Editing an antibody Fv against a Labrenzia monooxygenase

The target was the antibiotic biosynthesis monooxygenase from Labrenzia sp. OB1.

Target sequence (residues unprefixed): MPSSLFIFAEIKPKPEHFKDAQKAIIGILDQTRAESGCRSFKLFEAPDQDTLYLFEEWQDQDALDQHHAQPYTSAVFKAYEGWLAQPPHILPLHGVK

Starting Fv (heavy chain H:, light chain L:, each numbered sequentially): VH: QVQLVQSGAELKKPGSSVKVSCKASGYTFTLYYMNWVKQAPGQGLEWIGRISPSKGKTHYNQDFKDKATLTVDKSTNTAYMELSSLRSEDTAVYYCARSEYNKTPDWGQGTLVTVSS VL: DIQMTQSPSTLSASVGDRVTITCKASENIHFFLSWYQQKPGKAPKLLIYGASSLYTGVPSRFSGSGSGTDFTLTISSLQPDDFATYYCGQTKSKPATFGQGTKVEVK

A model of the two together, with the target as the first chain:
């Protein structure tokens, strides 16, 4: 199996902006999943709706960088400057087996 | 444990070239950029460029695009930087560094390149 | 290119002091800012990434704050091991660029 770069992201919006933050990522799901370097891109929310989680799988770091350079992704980063309670926590992961 | 082990110090004459190696271990070499950074004596850090090992795709600081050439050998998990047409201002310690999304956690021990007439 | 300006260039301090180093970017870099420690003859060591995230194994007396253009590294109680040169670096835009460094030395 070819190796993947896995990303787990924890996003903590300000309470008044949780729905805004969630909607922004929902709006880029189709475009993101269509990127040739994207192997998986899944959005989750904590049950008490205080945190968003992304589980992502990319071909490599360059594929992830190309995703971040897309106008639609940049727009999300820009909007998040005012919406997040703290910077996103991004955790690169490796598959086990 | 991630390790980046660089080749030894080099003493070179002006006009020659040098190739510095950086052997990587402890992680999947093809997933992450390898960066190269220059530090001239008593000076700060200057980014030279990076290479994506999987496809050999490079990006150079414009100041180094005619000076440095970055390559990899995936079979040995080794990155290389070649400096051409060496001049005295190329005297520096050169580091390789592995970067992830928003951090550069792993650095080689550095390779001193001295250019003297 | 994004210019990174650190202050001060040199700082004299004693063990136990609170030390603050600032870094200013010429353009908005959001939170794409790291702090590094370097001792003579050694490679830089990552301390802080993402403006405020503490790297694994770094003592909790180190902290980072800021976003956009103005960033701060704080050492809450300076220890003997902390005398070193500190650099900020940005990865928002290529080329990656670094501040000119801040030397923290014994008072």
């Amino acid at each position: 199996m070819p190796s993947s770069l896995f990303i787990f992201a924890e996003i903590k919006p300000k309470p008044e902006h949780f729905k805004d933050a969630q909607k922004a990522i929902i709006g880029i799901l189709d475009q993101t999943r269509a990127e040739s370097g994207c192997r998986s891109f899944k959005l989750f929310e904590a049950p008490d709706q205080d945190t968003l989680y992304l589980f992502e799988e990319w071909q490599d770091q360059d594929a992830l960088d190309q995703h971040h350079a897309q106008p639609y992704t940049s727009a999300v980063f820009k909007a998040y400057e005012g919406w997040l309670a703290q910077p996103p926590h991004i955790l690169p992961l490796h598959g086990v087996k | 444990q991630v390790q980046l082990v660089q080749s030894g110090a080099e003493l070179k004459k002006p006009g020659s070239s040098v190739k510095v190696s950086c052997k990587a271990s402890g992680y999947t070499f093809t997933l992450y950029y390898m960066n190269w950074v220059k530090q001239a004596p008593g000076q700060g850090l200057e980014w030279i460029g990076r290479i994506s090992p999987s496809k050999g795709k490079t990006h150079y600081n414009q100041d180094f695009k005619d000076k440095a050439t970055l390559t990899v050998d995936k079979s040995t998990n080794t990155a290389y930087m070649e400096l051409s047409s060496l001049r005295s201002e190329d005297t520096a310690v050169y580091y390789c560094a592995r970067s992830e999304y928003n951090k550069t956690p792993d650095w080689g021990q550095g390779t001193l390149v001295t250019v003297s007439s | 290119d994004i210019q990174m300006t650190q202050s001060p260039s040199t700082l004299s301090a004693s063990v136990g002091d609170r030390v603050t180093i600032t870094c200013k970017a010429s353009e908005n870099i959001h939170f794409f800012l790291s702090w590094y420690q370097q001792k003579p003859g050694k490679a830089p060591k990552l301390l802080i990434y993402g403006a405020s995230s503490l790297y694994t194994g770094v003592p909790s007396r180190f902290s980072g704050s800021g976003s956009g253009t103005d960033f701060t590294l704080t050492i809450s109680s300076l220890q003997p091991d902390d005398f070193a040169t500190y650099y900020c670096g940005q990865t928002k835009s290529k080329p990656a660029t670094f501040g000119q460094g801040t030397k923290v030395e014994v008072k």

All structures and binding effects were predicted from modelled interfaces, not measured.

The first design carried L:K92R in CDR-L3, and predicted binding was essentially unchanged. The lysine had made no persistent target contact. Arginine hydrogen-bonded to S74 and the backbone of target H68 and lay against F77, while L:F32 gained contact with H68. These additions did not explain the flat result. The starting Fv remained the working design.

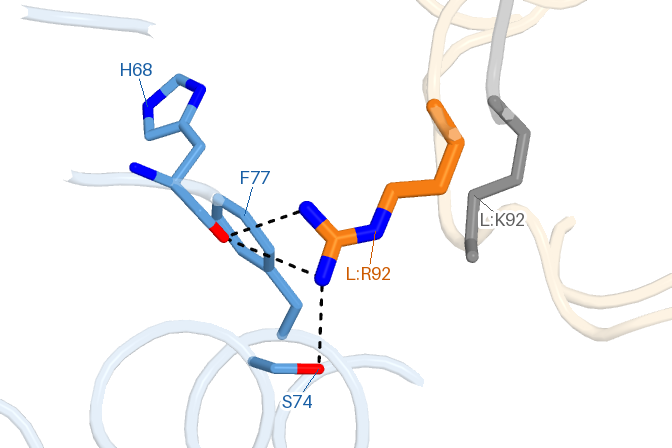
L:K92R near target H68, S74 and F77, with the old side chain gray, the new one orange and the target blue. Each close-up shows one of several predicted models, with close polar atoms joined by dashes; the text follows the consensus of the predictions, so the two can differ.

With H:Y33F/H:Y101R, computed binding fell sharply. In CDR-H1, H:Y33 had hydrogen-bonded to D62 and D65. In CDR-H3, H:Y101 had nestled against L64, H68 and I90. The variant could not be placed reliably. Removing the hydroxyl at 33 or putting a charge into the largely nonpolar site at 101 could each have been responsible. Both edits were dropped.

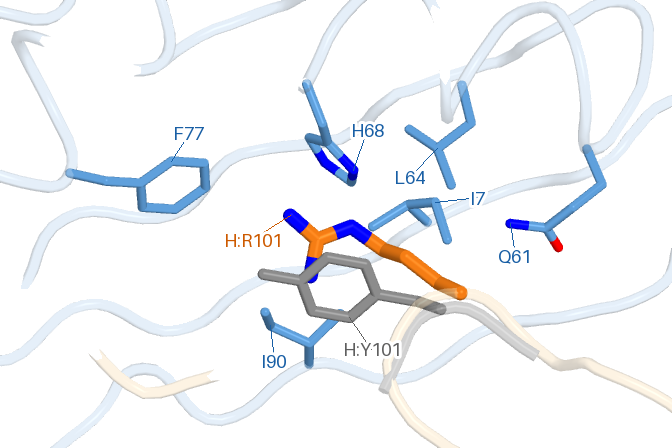
H:Y101R with target I7, Q61, L64, H68, F77 and I90.

H:S52Y in CDR-H2 made predicted binding stronger. Serine had only grazed D60 and D62, whereas tyrosine rested against D60, so the larger side chain probably filled unused space. Elsewhere, H:Y101 gained a hydrogen bond to H68 and contact with P92, although H:L31 lost its backbone hydrogen bond with Q61. This became the working design.

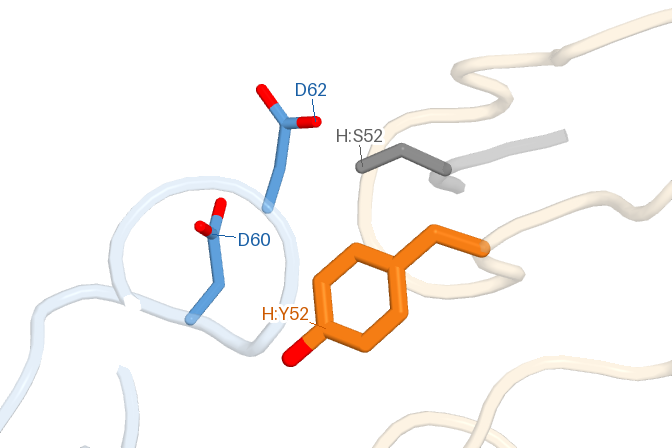
H:S52Y beside target D60 and D62.

L:H30F in CDR-L1 came out behind in the prediction. Histidine had touched F77 and K78 and hydrogen-bonded to E81. Phenylalanine lay against the same helical residues but could not supply that bond, which may have been the cost. L:S67 also lost contact with E81. The edit was set aside.

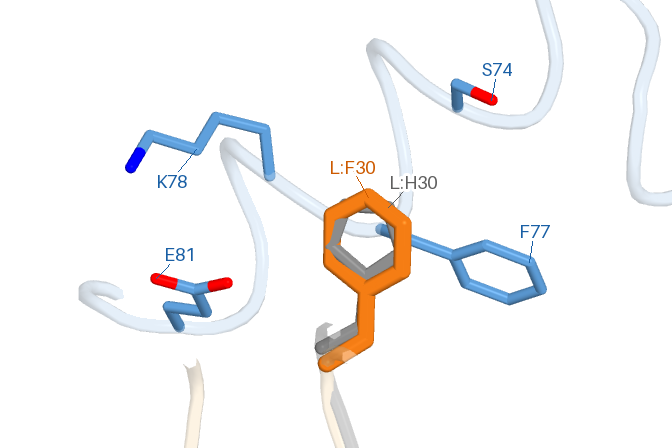
L:H30F with target S74, F77, K78 and E81.

Predicted binding was far weaker for H:K57E/H:E100L. H:K57 in CDR-H2 had formed a salt bridge with D62, and H:E100 in CDR-H3 had leaned on P92. No dependable pose emerged. A glutamate facing D62 would plausibly turn attraction into repulsion, though the leucine's share was unknown. Neither edit was kept.

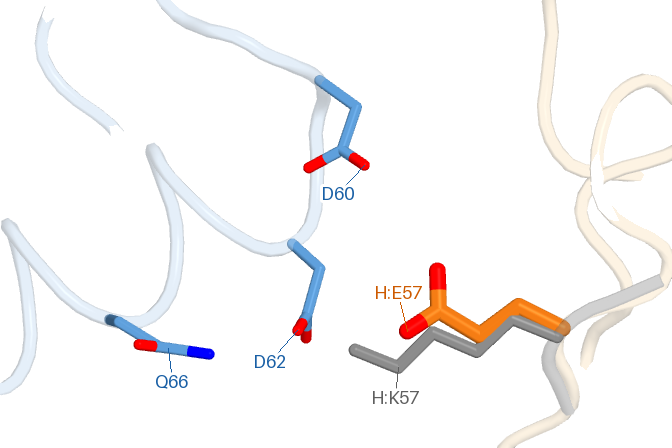
H:K57E near target D60, D62 and Q66.

H:L31V/H:Y32L/H:E100K was predicted to impair binding severely. In CDR-H1, H:L31 had touched S3 and H94, and H:Y32 had hydrogen-bonded to H94. The edits shortened the former, removed the latter's hydroxyl and reversed the charge beside P92. With the pose uncertain, the loss could not be traced to any one of them, and all were discarded.

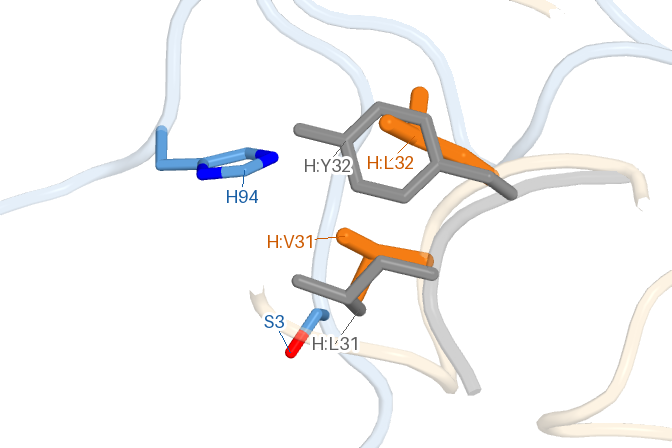
H:L31V and H:Y32L with target S3 and H94.

For H:K103R/L:H30F/L:F31W, computed binding went up. Arginine in CDR-H3 settled against P92, which lysine had only brushed. L:F30 again gave up the hydrogen bond to E81. L:W31 kept the old ring's contacts with F77, Y80 and P88 but not with E81 or P87, and its broader indole may have suited this aromatic and proline surface. Since L:H30F alone had fallen behind, the gain probably came from the other edits or the combination. All three entered the working design.

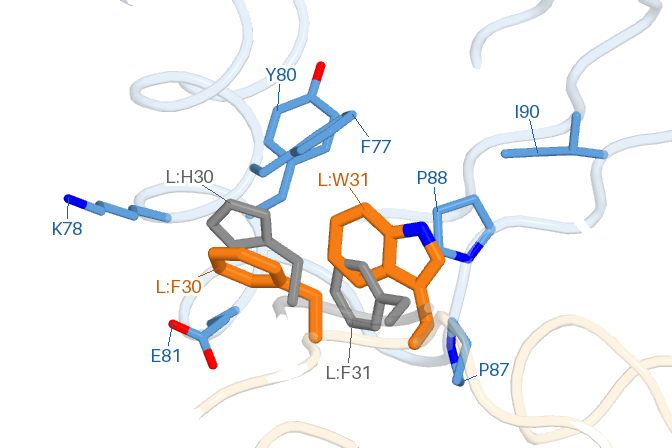
L:F31W and L:H30F with target F77, Y80, E81, P87 and P88.

L:K92R, tried on this new background, left computed binding about level. Where lysine had no lasting partner, arginine once more reached S74, F77 and the H68 backbone. Immobilizing and desolvating a long, charged side chain may have offset those contacts. Lysine stayed.

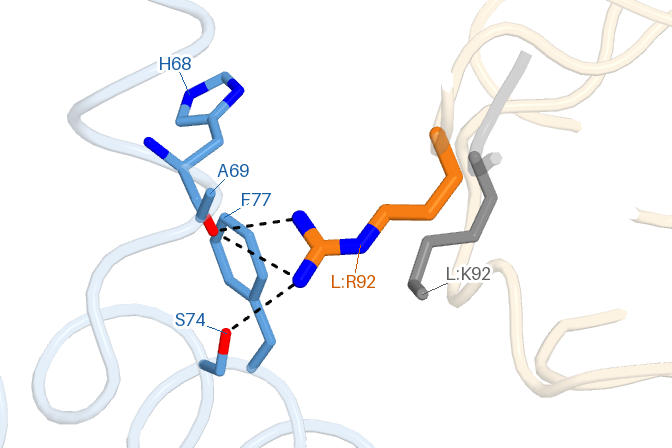
L:K92R with target H68, A69, S74 and F77.

H:Y33A/H:R103W came out ahead in the prediction. Alanine lost the tyrosine's hydrogen bond to D62 and scarcely reached Q61. H:Y52, however, moved from D60 to Q61 and D65, hydrogen-bonding to D65, which suggested that it had taken over the vacated space. Tryptophan at 103 traded contact with P92 for I90, a suitable nonpolar partner, and H:Y32 lost its bond to H94. Neither edit was tested alone, and both were carried into the working design.

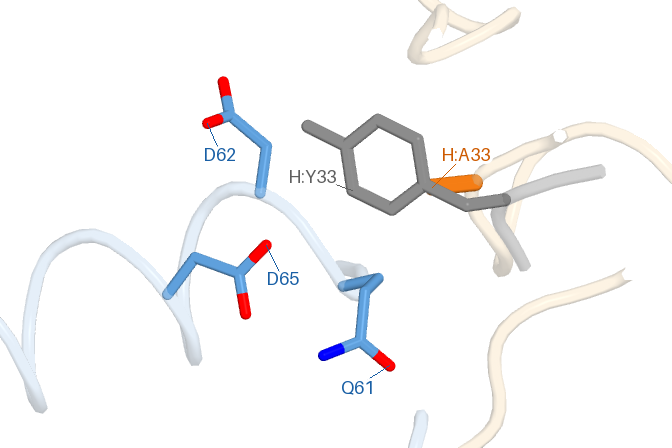
H:Y33A with target Q61, D62 and D65.

Computed binding dropped steeply with L:F30S/L:W31E. The rings had covered F77, K78, Y80, E81, P87 and P88, and without them no convincing pose was found. Small or charged side chains presumably could not cover this surface, and glutamate may also have been repelled by E81. The aromatic pair was retained.

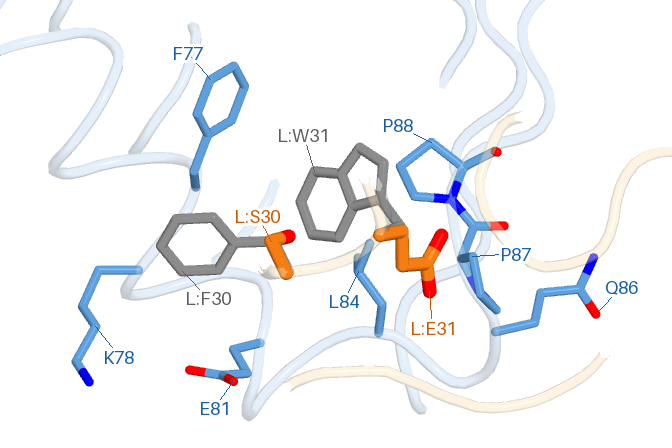
L:W31E and L:F30S, laid onto the earlier design's pose, with target F77, K78, E81, P87 and P88.

H:A33T made little difference to predicted binding. Threonine reached Q61 more fully than alanine, but H:Y52 lost its own contact there, so one may simply have replaced the other. A new hydrogen bond from H:E100 to H94 brought no evident benefit. Alanine remained.

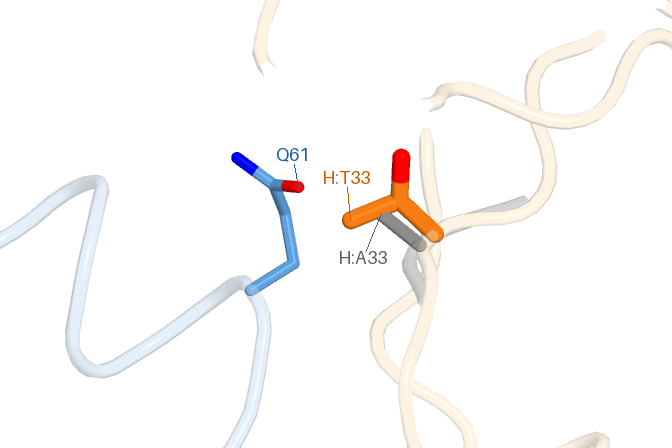
H:A33T beside target Q61.

H:L31M/H:R50Y/H:Y101F gave weaker predicted binding. Methionine kept the leucine's contacts and added L5. Tyrosine at 50 in CDR-H2 lost the salt bridge to D65 and found no substitute. Phenylalanine at 101 kept the backbone hydrogen bond to Q61 but left H68 and I90 for L5 and P92. The lost salt bridge, the missing hydroxyl or the shifted ring could have contributed. The working design stood.

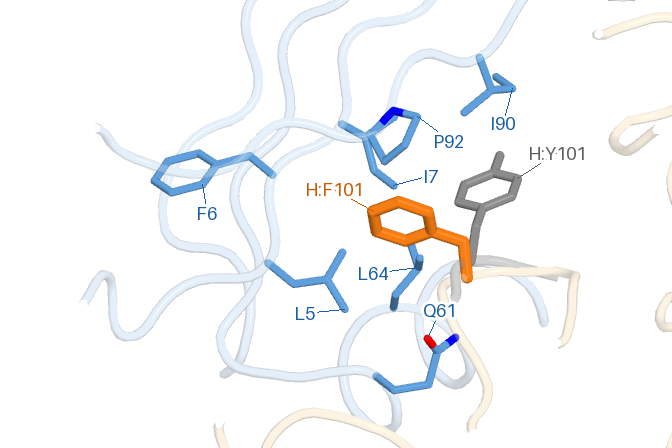
H:Y101F with target L5, I7, Q61, L64, I90 and P92.

With H:E100Q/L:N28S/L:S53L, computed binding held roughly steady. Glutamine still touched P92, and serine at 28 in CDR-L1 preserved the hydrogen bond to E81. Leucine in CDR-L2 replaced a hydrogen bond to H89 with nonpolar contact. H:S54 gained a bond to D60, while H:Y101 lost its bond to H68 and L:Y49 its bond to the I90 backbone. These exchanges appeared tolerable together, but were not adopted.

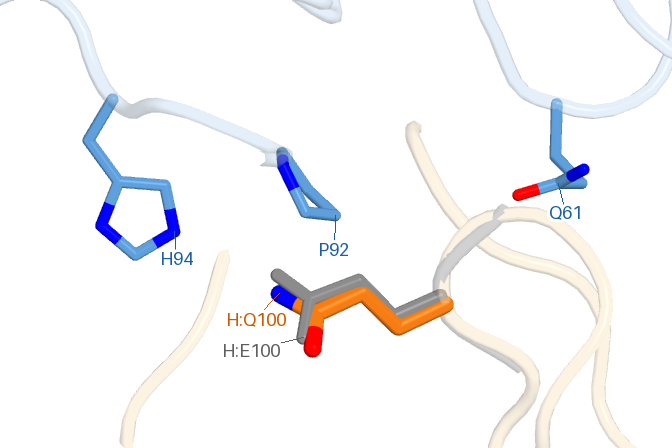
H:E100Q with target Q61, P92 and H94.

H:L31G/L:Y49Q was predicted to impair binding. Glycine kept the backbone hydrogen bond with Q61 but lost the leucine's contacts with S3, S4 and D60. Glutamine at framework position 49 hardly reached I90, and the H:Y101 bond to H68 disappeared. The preceding design had lost the bonds to I90 and H68 without a net penalty, so missing side-chain bulk seemed the likelier cause. Both edits were rejected.

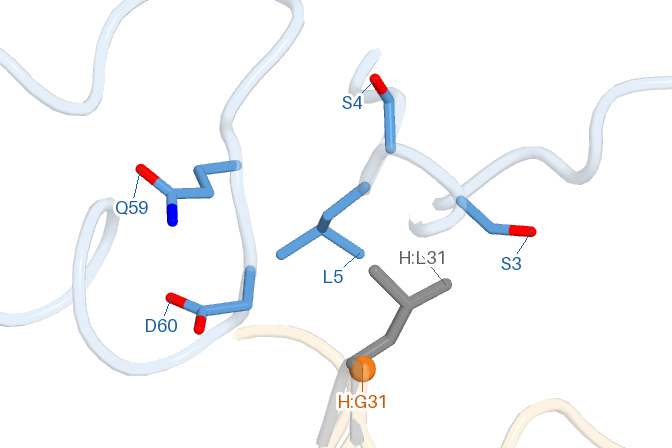
H:L31G with target S3, S4, L5, Q59 and D60.

Predicted binding barely moved for H:T28V/H:R50N/L:S52G. Valine in CDR-H1 made closer contact with S3, and glycine in CDR-L2 gave up only a glancing touch on P87. Asparagine lost the salt bridge to D65, so that bridge was either dispensable or compensated here. The edits were not carried forward.

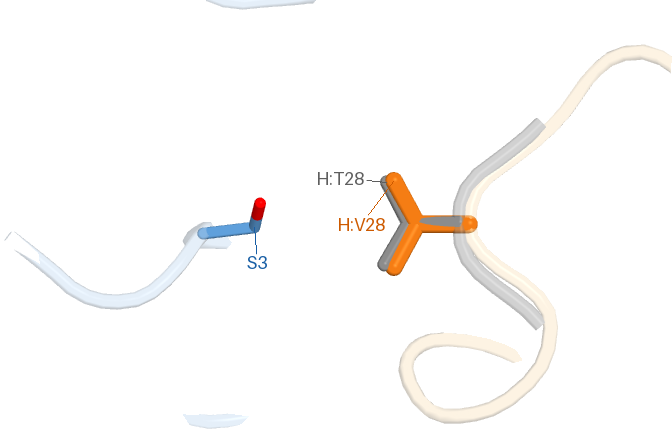
H:T28V beside target S3.

The best design overall was the one produced by H:Y33A/H:R103W. Relative to the start it carried H:Y33A/H:S52Y/H:K103W/L:H30F/L:F31W, with much stronger predicted binding and a confidently modelled interface.

Final Fv: VH: QVQLVQSGAELKKPGSSVKVSCKASGYTFTLYAMNWVKQAPGQGLEWIGRIYPSKGKTHYNQDFKDKATLTVDKSTNTAYMELSSLRSEDTAVYYCARSEYNWTPDWGQGTLVTVSS VL: DIQMTQSPSTLSASVGDRVTITCKASENIFWFLSWYQQKPGKAPKLLIYGASSLYTGVPSRFSGSGSGTDFTLTISSLQPDDFATYYCGQTKSKPATFGQGTKVEVK

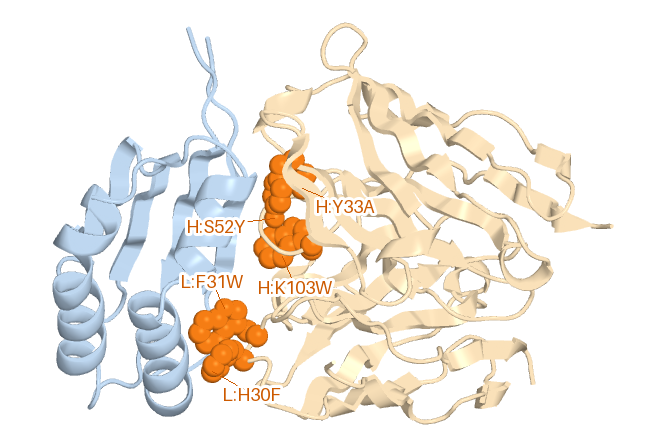
The final complex, with the target pale blue, the binder pale orange and side chains that differ from the start as orange spheres.

For this target, the predictions favored aromatic coverage of two surfaces. H:Y101 sat among I7, L64, H68 and I90, with H:W103 also on I90. L:F30 and L:W31 covered the region from F77 to P88, although phenylalanine at 30 helped, if at all, only in combination. At the acidic helix, they favored H:Y52 bonding to D65 beside a small residue at 33, and a positive H:K57 opposite D62. Leucine at H:31 supplied useful-looking bulk near S3 and S4. The H:R50 salt bridge appeared less essential, and extra contacts from L:R92 brought no predicted gain.

The changes to avoid, all inferred from combined edits, were a negative charge facing D62, a charge at H:101, glycine at H:31, and small or acidic replacements for the CDR-L1 rings.